# A nanobody against an Acidobacteriota ester cyclase

The target is an ester cyclase, or possibly one domain of it, from an unclassified member of the Acidobacteriota.

Target sequence: MTSAEIRAFCERFAKAWERSDVAALSACYAEDCEVVSPIFHTLRGRAEVETSFRDLFQAFSDYSIRVNDMIIDSDGGGRAALVWMAQSTHRGPIFGMPASGRRIESQVAFIMTLKDGRIASERRIYDFTGRLIQMGVLKAKTA

Starting nanobody: DVQLVESGGGLVQPGGSLRLSCAASESLSRFRYMAWYRQGPGEQRELVAVIIDDGSSNYADSVKGRFTISRDNAKNMVYLLMSNLRPEDTAVYYCNRLSGRPWGQGTQVTVSS

The target's site comprises a helical patch (Phe128, Thr129, Leu132) and three loop segments: Ile39 to His41, Phe95 to Met97, and Val137 to Lys141. Numbering runs sequentially along each chain, without an antibody scheme.

All structures and outcomes here are computed, and none has been tested experimentally. Each round makes replacements in the current lead, initially the starting nanobody, and is judged against it. Replaced residues belong to the binder, and their contact partners to the target.

## CDR2 and CDR3 across the site

Round 1. What follows from I52D in CDR2 and S99W in CDR3?

Result: Predicted binding is reduced. In the lead, Ile52 rests against Leu138, while Ser99 hydrogen-bonds to the Ile39 backbone and touches Phe95. The variant cannot be placed reliably, but a charge beside leucine or a bulky ring in a serine's space could be responsible.

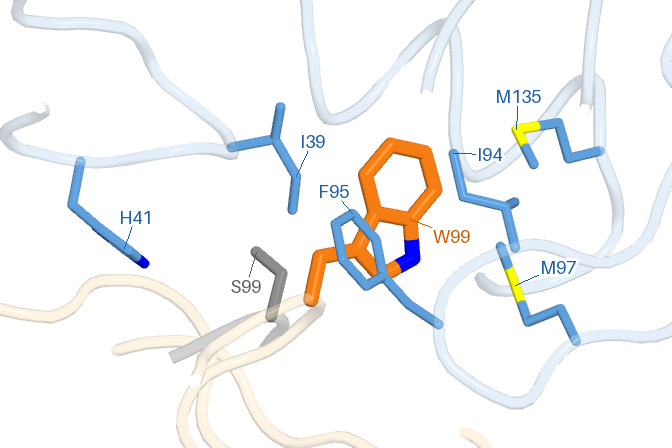
S99W near Ile39, His41 and Phe95, with the old side chain gray, the new one orange and target residues blue. Here and below, any dashes link polar atoms that lie close in one sampled model; the text goes by what most predictions agree on, which may be fewer bonds.

Round 2. How does D54P in CDR2 fare with L98V in CDR3?

Result: Computed binding goes down sharply, and the pose is uncertain. Proline cannot form Asp54's salt bridge to Lys141, and valine may be too short to reach Phe128 and Leu132 as Leu98 does.

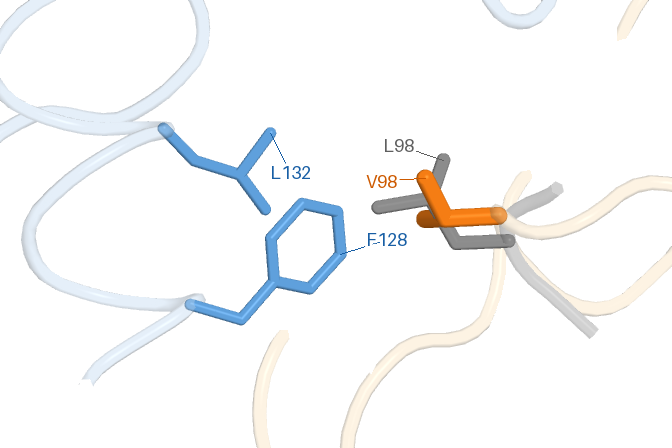
L98V beside Phe128 and Leu132.

Round 3. What about I52V in CDR2 with L98R in CDR3?

Result: The pair is predicted to be strongly deleterious. No dependable pose emerges. Valine shortens the side chain facing Leu138, while arginine brings charge to the hydrophobic Phe128 and Leu132, plausibly the greater cost.

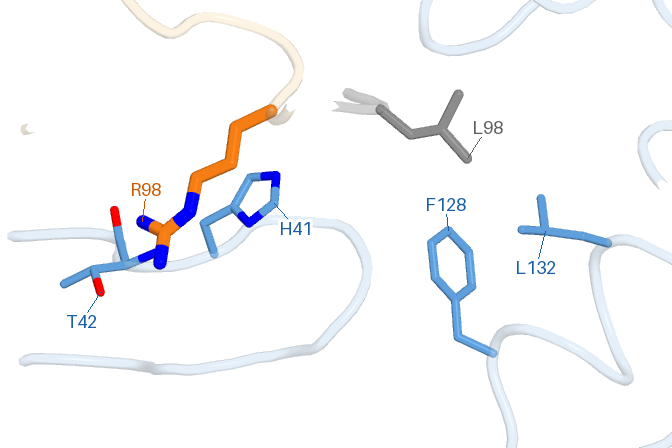
L98R overlaid on the lead's pose, near His41, Phe128 and Leu132.

## The target's flanking loops

Round 4. What do N58G in CDR2 and S99N in CDR3 do?

Result: They are expected to enhance affinity, and the variant becomes the current lead. Asn99 keeps serine's hydrogen bond and Phe95 contact, adding packing on Ile39 and a backbone hydrogen bond to His41. Gly58 gives up asparagine's hydrogen bonds to the Gly136 and Val137 backbone and only grazes Val137 and Leu138; Ile52 also loosens from Leu138. Gains at 99 may outweigh these losses, though neither replacement is tested alone.

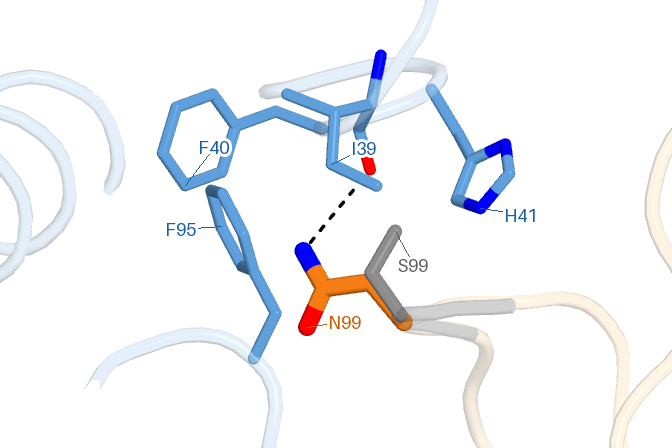
S99N among Ile39, Phe40, His41 and Phe95.

Round 5. How does the binder respond to R32K in CDR1 and S56L in CDR2?

Result: Predicted binding is improved, and both are carried forward. Residue 32 merely brushes Thr129 either way. Leu56 trades serine's hydrogen bond to Lys141 for packing against both Ala140 and Lys141. Leucine may suit alanine's methyl group and lysine's hydrocarbon stem.

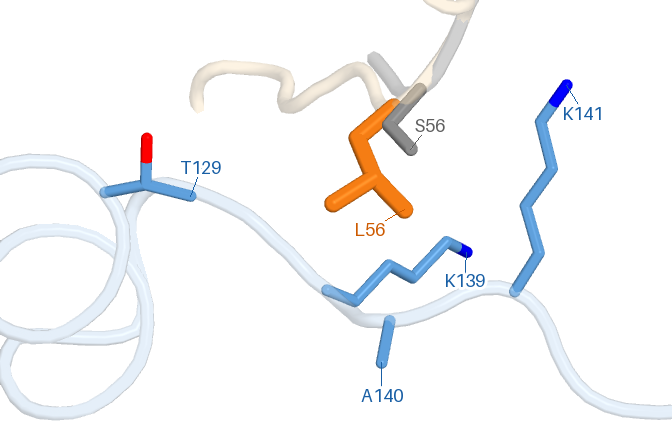
S56L beside Lys139, Ala140 and Lys141.

Round 6. What happens with L56V and G58A, both in CDR2?

Result: Computed binding goes down. The shorter Val56 loses Ala140 and Lys141. Ala58 gains contact with Leu138, but Val50 loses its own, so the added methyl group seems to offer little compensation.

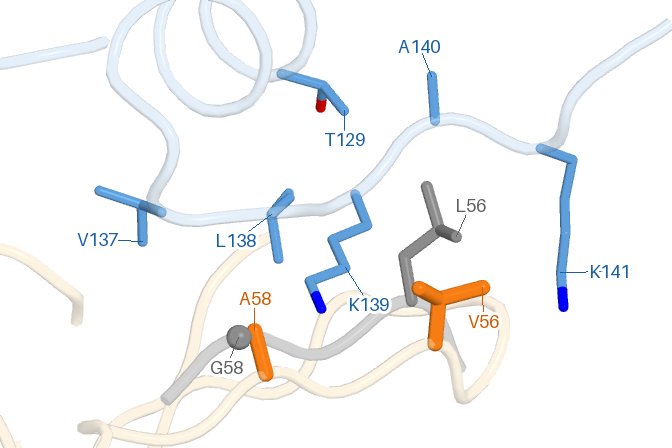
L56V and G58A near Leu138, Ala140 and Lys141.

## Around the target's helix and Leu138

Round 7. What is the effect of G55W in CDR2 with L98D in CDR3?

Result: They are expected to reduce affinity greatly, and the model finds no convincing pose. Tryptophan may disturb the turn where Gly55's backbone bonds to Lys141. Aspartate, like arginine earlier, offers a charge to Phe128 and Leu132.

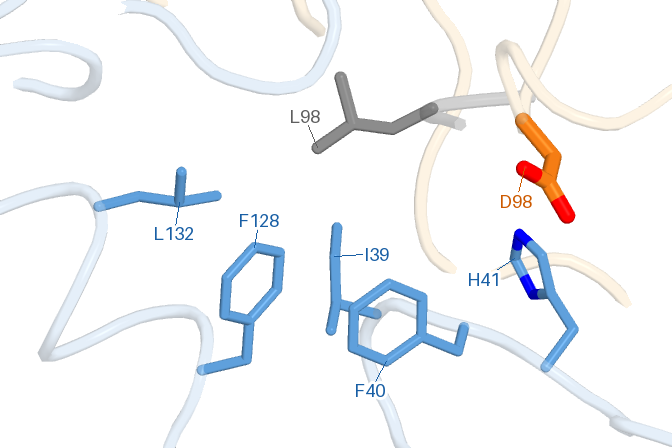
L98D overlaid on the lead's pose, near His41, Phe128 and Leu132.

Round 8. Where do V50F in CDR2 and N99Q in CDR3 take the design?

Result: Predicted binding is greatly reduced. Phe50 reaches beyond valine's partner, Leu138, to Leu132 and Val137, but Leu98 loses Leu132, which suggests crowding. Gln99, one carbon longer than asparagine, keeps Phe95 but loses the hydrogen bonds to Ile39 and His41.

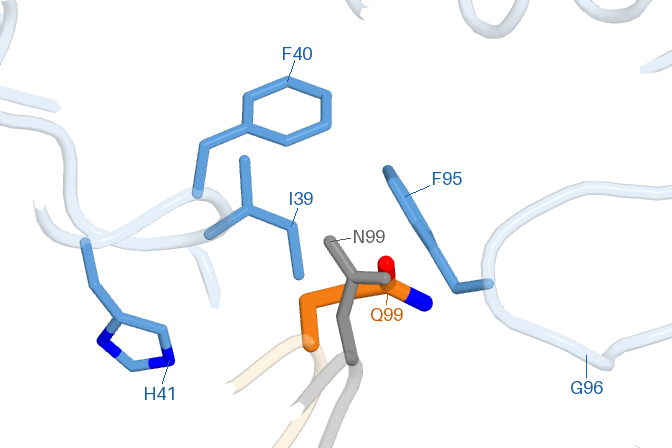
N99Q near Ile39, His41 and Phe95.

Round 9. And if V50F is paired with I52Y, also in CDR2?

Result: This combination is predicted to be strongly deleterious. Its pose is unresolved. Two rings may overfill the space where Val50 meets Leu138 and Ile52 skims Thr129 and Leu138.

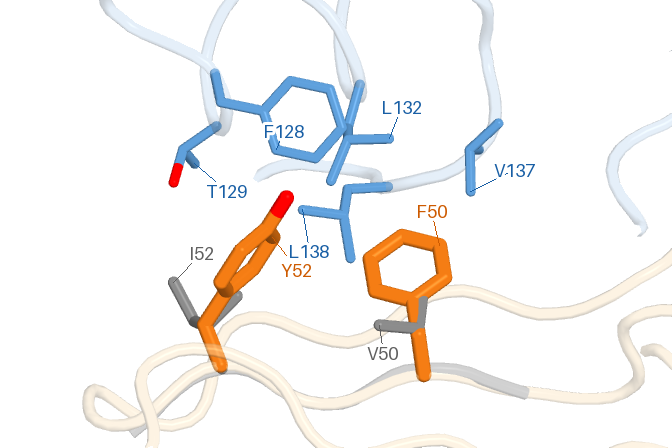
I52Y and V50F overlaid on the lead's pose, near Thr129, Leu132 and Leu138.

Round 10. What comes of F31D in CDR1 and L98F in CDR3?

Result: Computed binding goes up, giving a new current lead. Residue 31 has no lasting target contact in either form. Phe98 retains leucine's backbone bond to His41 and its packing on Phe128 and Leu132, and also reaches Phe95 and Met97. Bridging these hydrophobic patches probably explains the gain, although Asn99 loses its bond to His41.

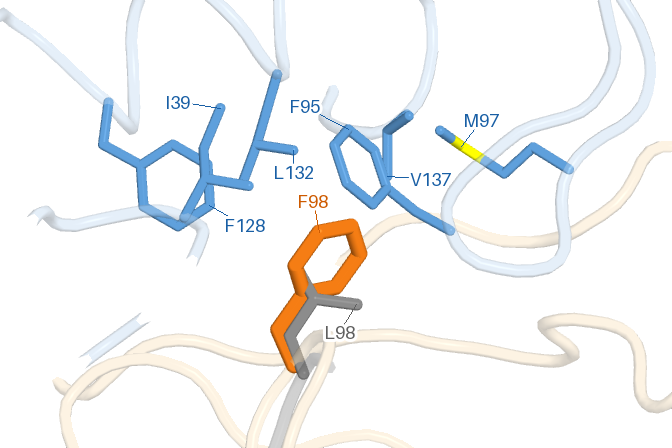
L98F among Phe95, Met97, Phe128 and Leu132.

Round 11. How do Y33D in CDR1 and F98L in CDR3 compare?

Result: They are expected to reduce affinity. Tyr33 lies against Phe128, Thr129 and Leu132 and hydrogen-bonds to Thr129's side chain and backbone; aspartate keeps only Phe128. Leu98 relinquishes Phe95 and Met97. Ile52 regains Leu138, apparently too little to compensate.

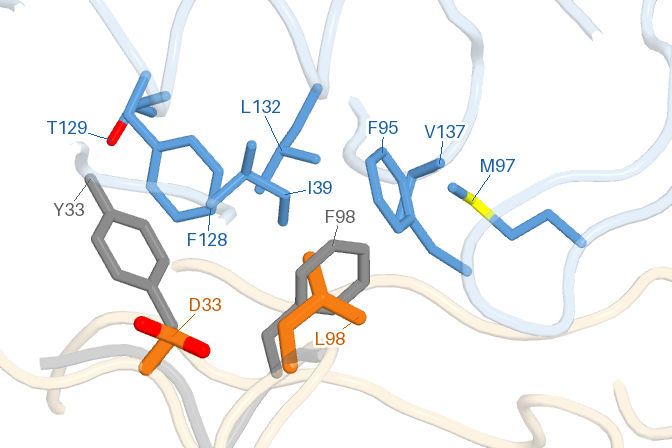
F98L and Y33D near Phe95, Met97, Phe128, Thr129 and Leu132.

Round 12. What if F98L accompanies L56T in CDR2?

Result: Predicted binding is reduced. Thr56 still touches Lys141 but misses Ala140, and Leu98 again falls short of Phe95 and Met97. Lost nonpolar packing at either position could account for this.

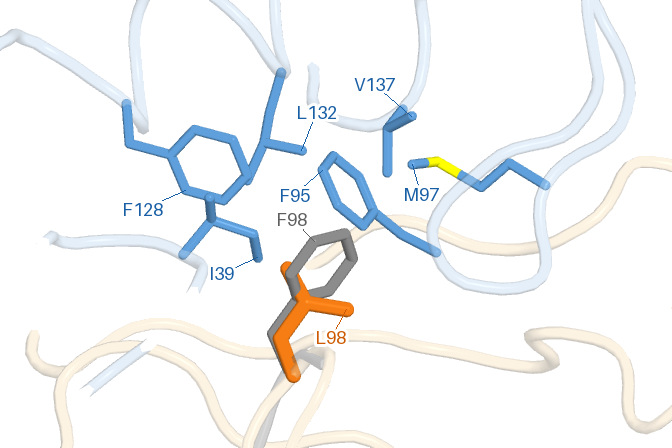
F98L near Phe95, Met97, Phe128 and Leu132.

## CDR3 near His41 and its partners in CDR1 and CDR2

Round 13. What do G58F in CDR2 and N99F in CDR3 bring?

Result: The pair is predicted to be deleterious. Phe58 contacts Ile133 and Leu138 through Ala140, while Phe99 meets Ile39, Phe40 and Phe95, bonding to Ile39 backbone to backbone. However, the binder shifts. Despite gains elsewhere, Tyr33 loses Leu132, Val50 loses Leu138, and Phe98 loses its His41 bond. New packing seems to come at the expense of the central fit.

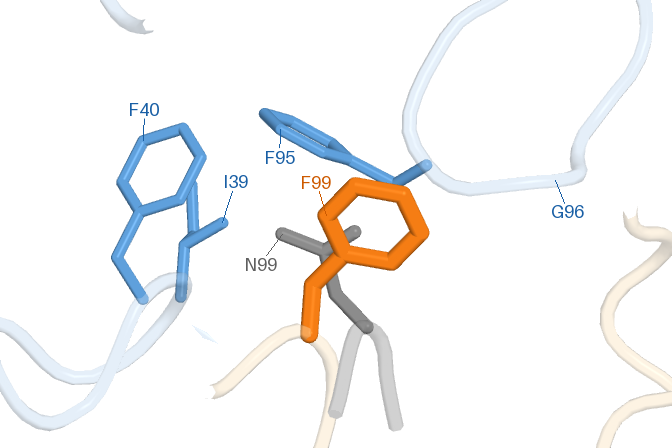
N99F beside Ile39, Phe40 and Phe95.

Round 14. How does K32I in CDR1 fare with F98I in CDR3?

Result: Computed binding goes down. Ile32 loses only lysine's faint touch on Thr129. Ile98 keeps His41, Phe128 and Leu132 but misses Phe95 and Met97, the likelier cause.

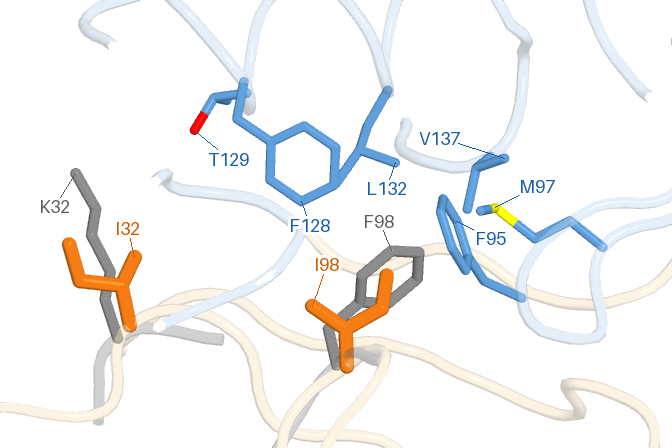
F98I and K32I near Phe95, Met97, Phe128 and Thr129.

Round 15. What follows from R97K and N99Y, both in CDR3?

Result: They are expected to reduce affinity. Lys97 leans on His41 as arginine does. Tyr99 keeps Phe95 but lacks asparagine's hydrogen bond to the Ile39 backbone, suggesting that a compact polar group fits better.

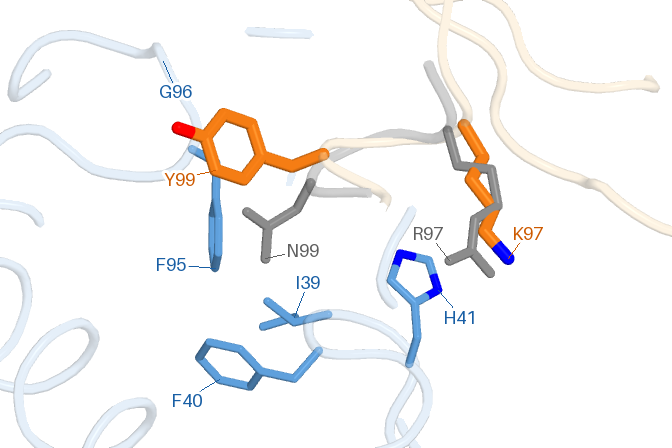
N99Y and R97K near Ile39, His41 and Phe95.

Round 16. What about L56Y with G58M, both in CDR2?

Result: Predicted binding is reduced. Tyr56 keeps Ala140 but loses Lys141. Met58 reaches Leu132, Ile133 and Leu138, and other contacts appear, including a backbone bond from Tyr59 to Lys139. Yet Tyr33 loses Leu132, as in round 13, so bulk at 58 may disturb it.

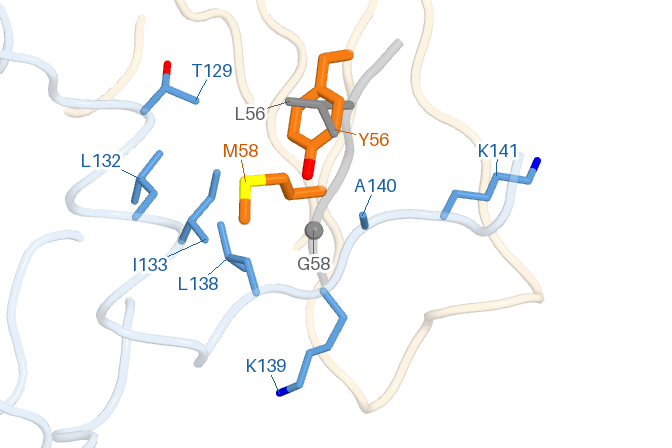
L56Y and G58M near Leu132, Ile133, Leu138, Ala140 and Lys141.

Round 17. What is the effect of R97H with F98L, both in CDR3?

Result: These replacements are predicted to be deleterious. His97 preserves arginine's contact with His41, so the visible difference is again Leu98's loss of Phe95 and Met97.

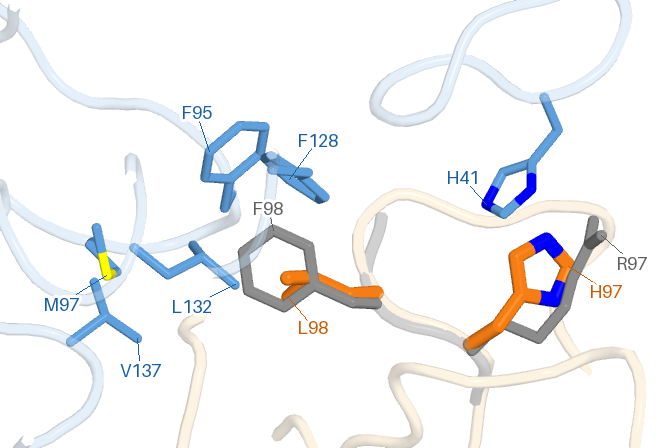
F98L and R97H near His41, Phe95, Met97 and Phe128.

Round 18. What happens with L56I in CDR2 and F98G in CDR3?

Result: Computed binding goes down steeply, with no trustworthy pose. Glycine removes the ring spanning Phe95, Met97, Phe128 and Leu132, probably a greater disruption than changing the branching of the side chain facing Ala140 and Lys141.

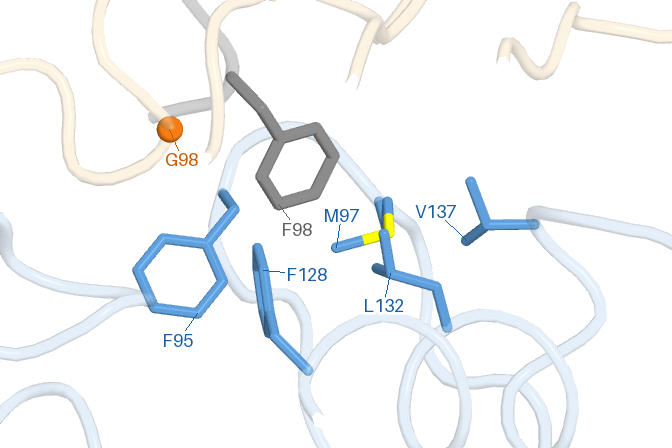
F98G near Phe95, Met97, Phe128 and Leu132.

## What the target wants

The best design comes from round 10 and carries F31D, R32K, S56L, N58G, L98F and S99N. Its modelled interface is confident, and predicted binding is greatly improved over the start.

Final sequence: DVQLVESGGGLVQPGGSLRLSCAASESLSRDKYMAWYRQGPGEQRELVAVIIDDGLSGYADSVKGRFTISRDNAKNMVYLLMSNLRPEDTAVYYCNRFNGRPWGQGTQVTVSS

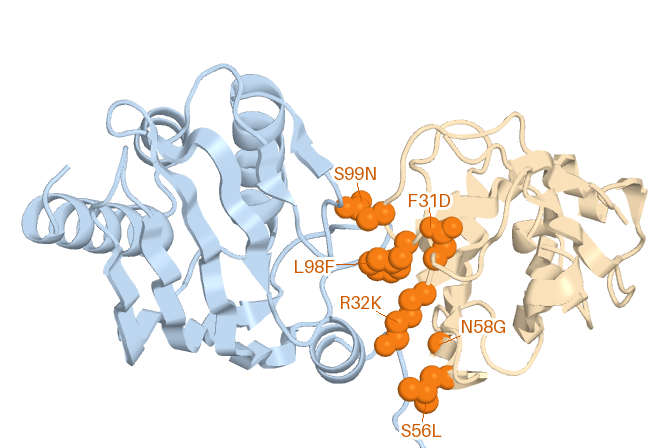
The final complex, with the target pale blue, the binder pale orange and side chains that differ from the start as orange spheres.

Because replacements come in pairs, single-position preferences remain inferences. The predictions favor phenylalanine at binder position 98, joining the target's Phe95 and Met97 to Phe128 and Leu132, and Tyr33 for packing and hydrogen bonding along the helix. They favor a compact polar Asn99 at the Ile39 backbone, Leu56 against Ala140 and Lys141, a modest Val50 on Leu138, and glycine at 58. The binder's Arg97 on His41 and framework Leu47 on Gly96 and Met97 complete the fit.

The predictions disfavor charged or smaller residues at 98, rings at 50 and 99, and bulk at 58. Extra contacts around the edge appear to be a poor trade when they loosen Tyr33 or residue 98 from the hydrophobic center.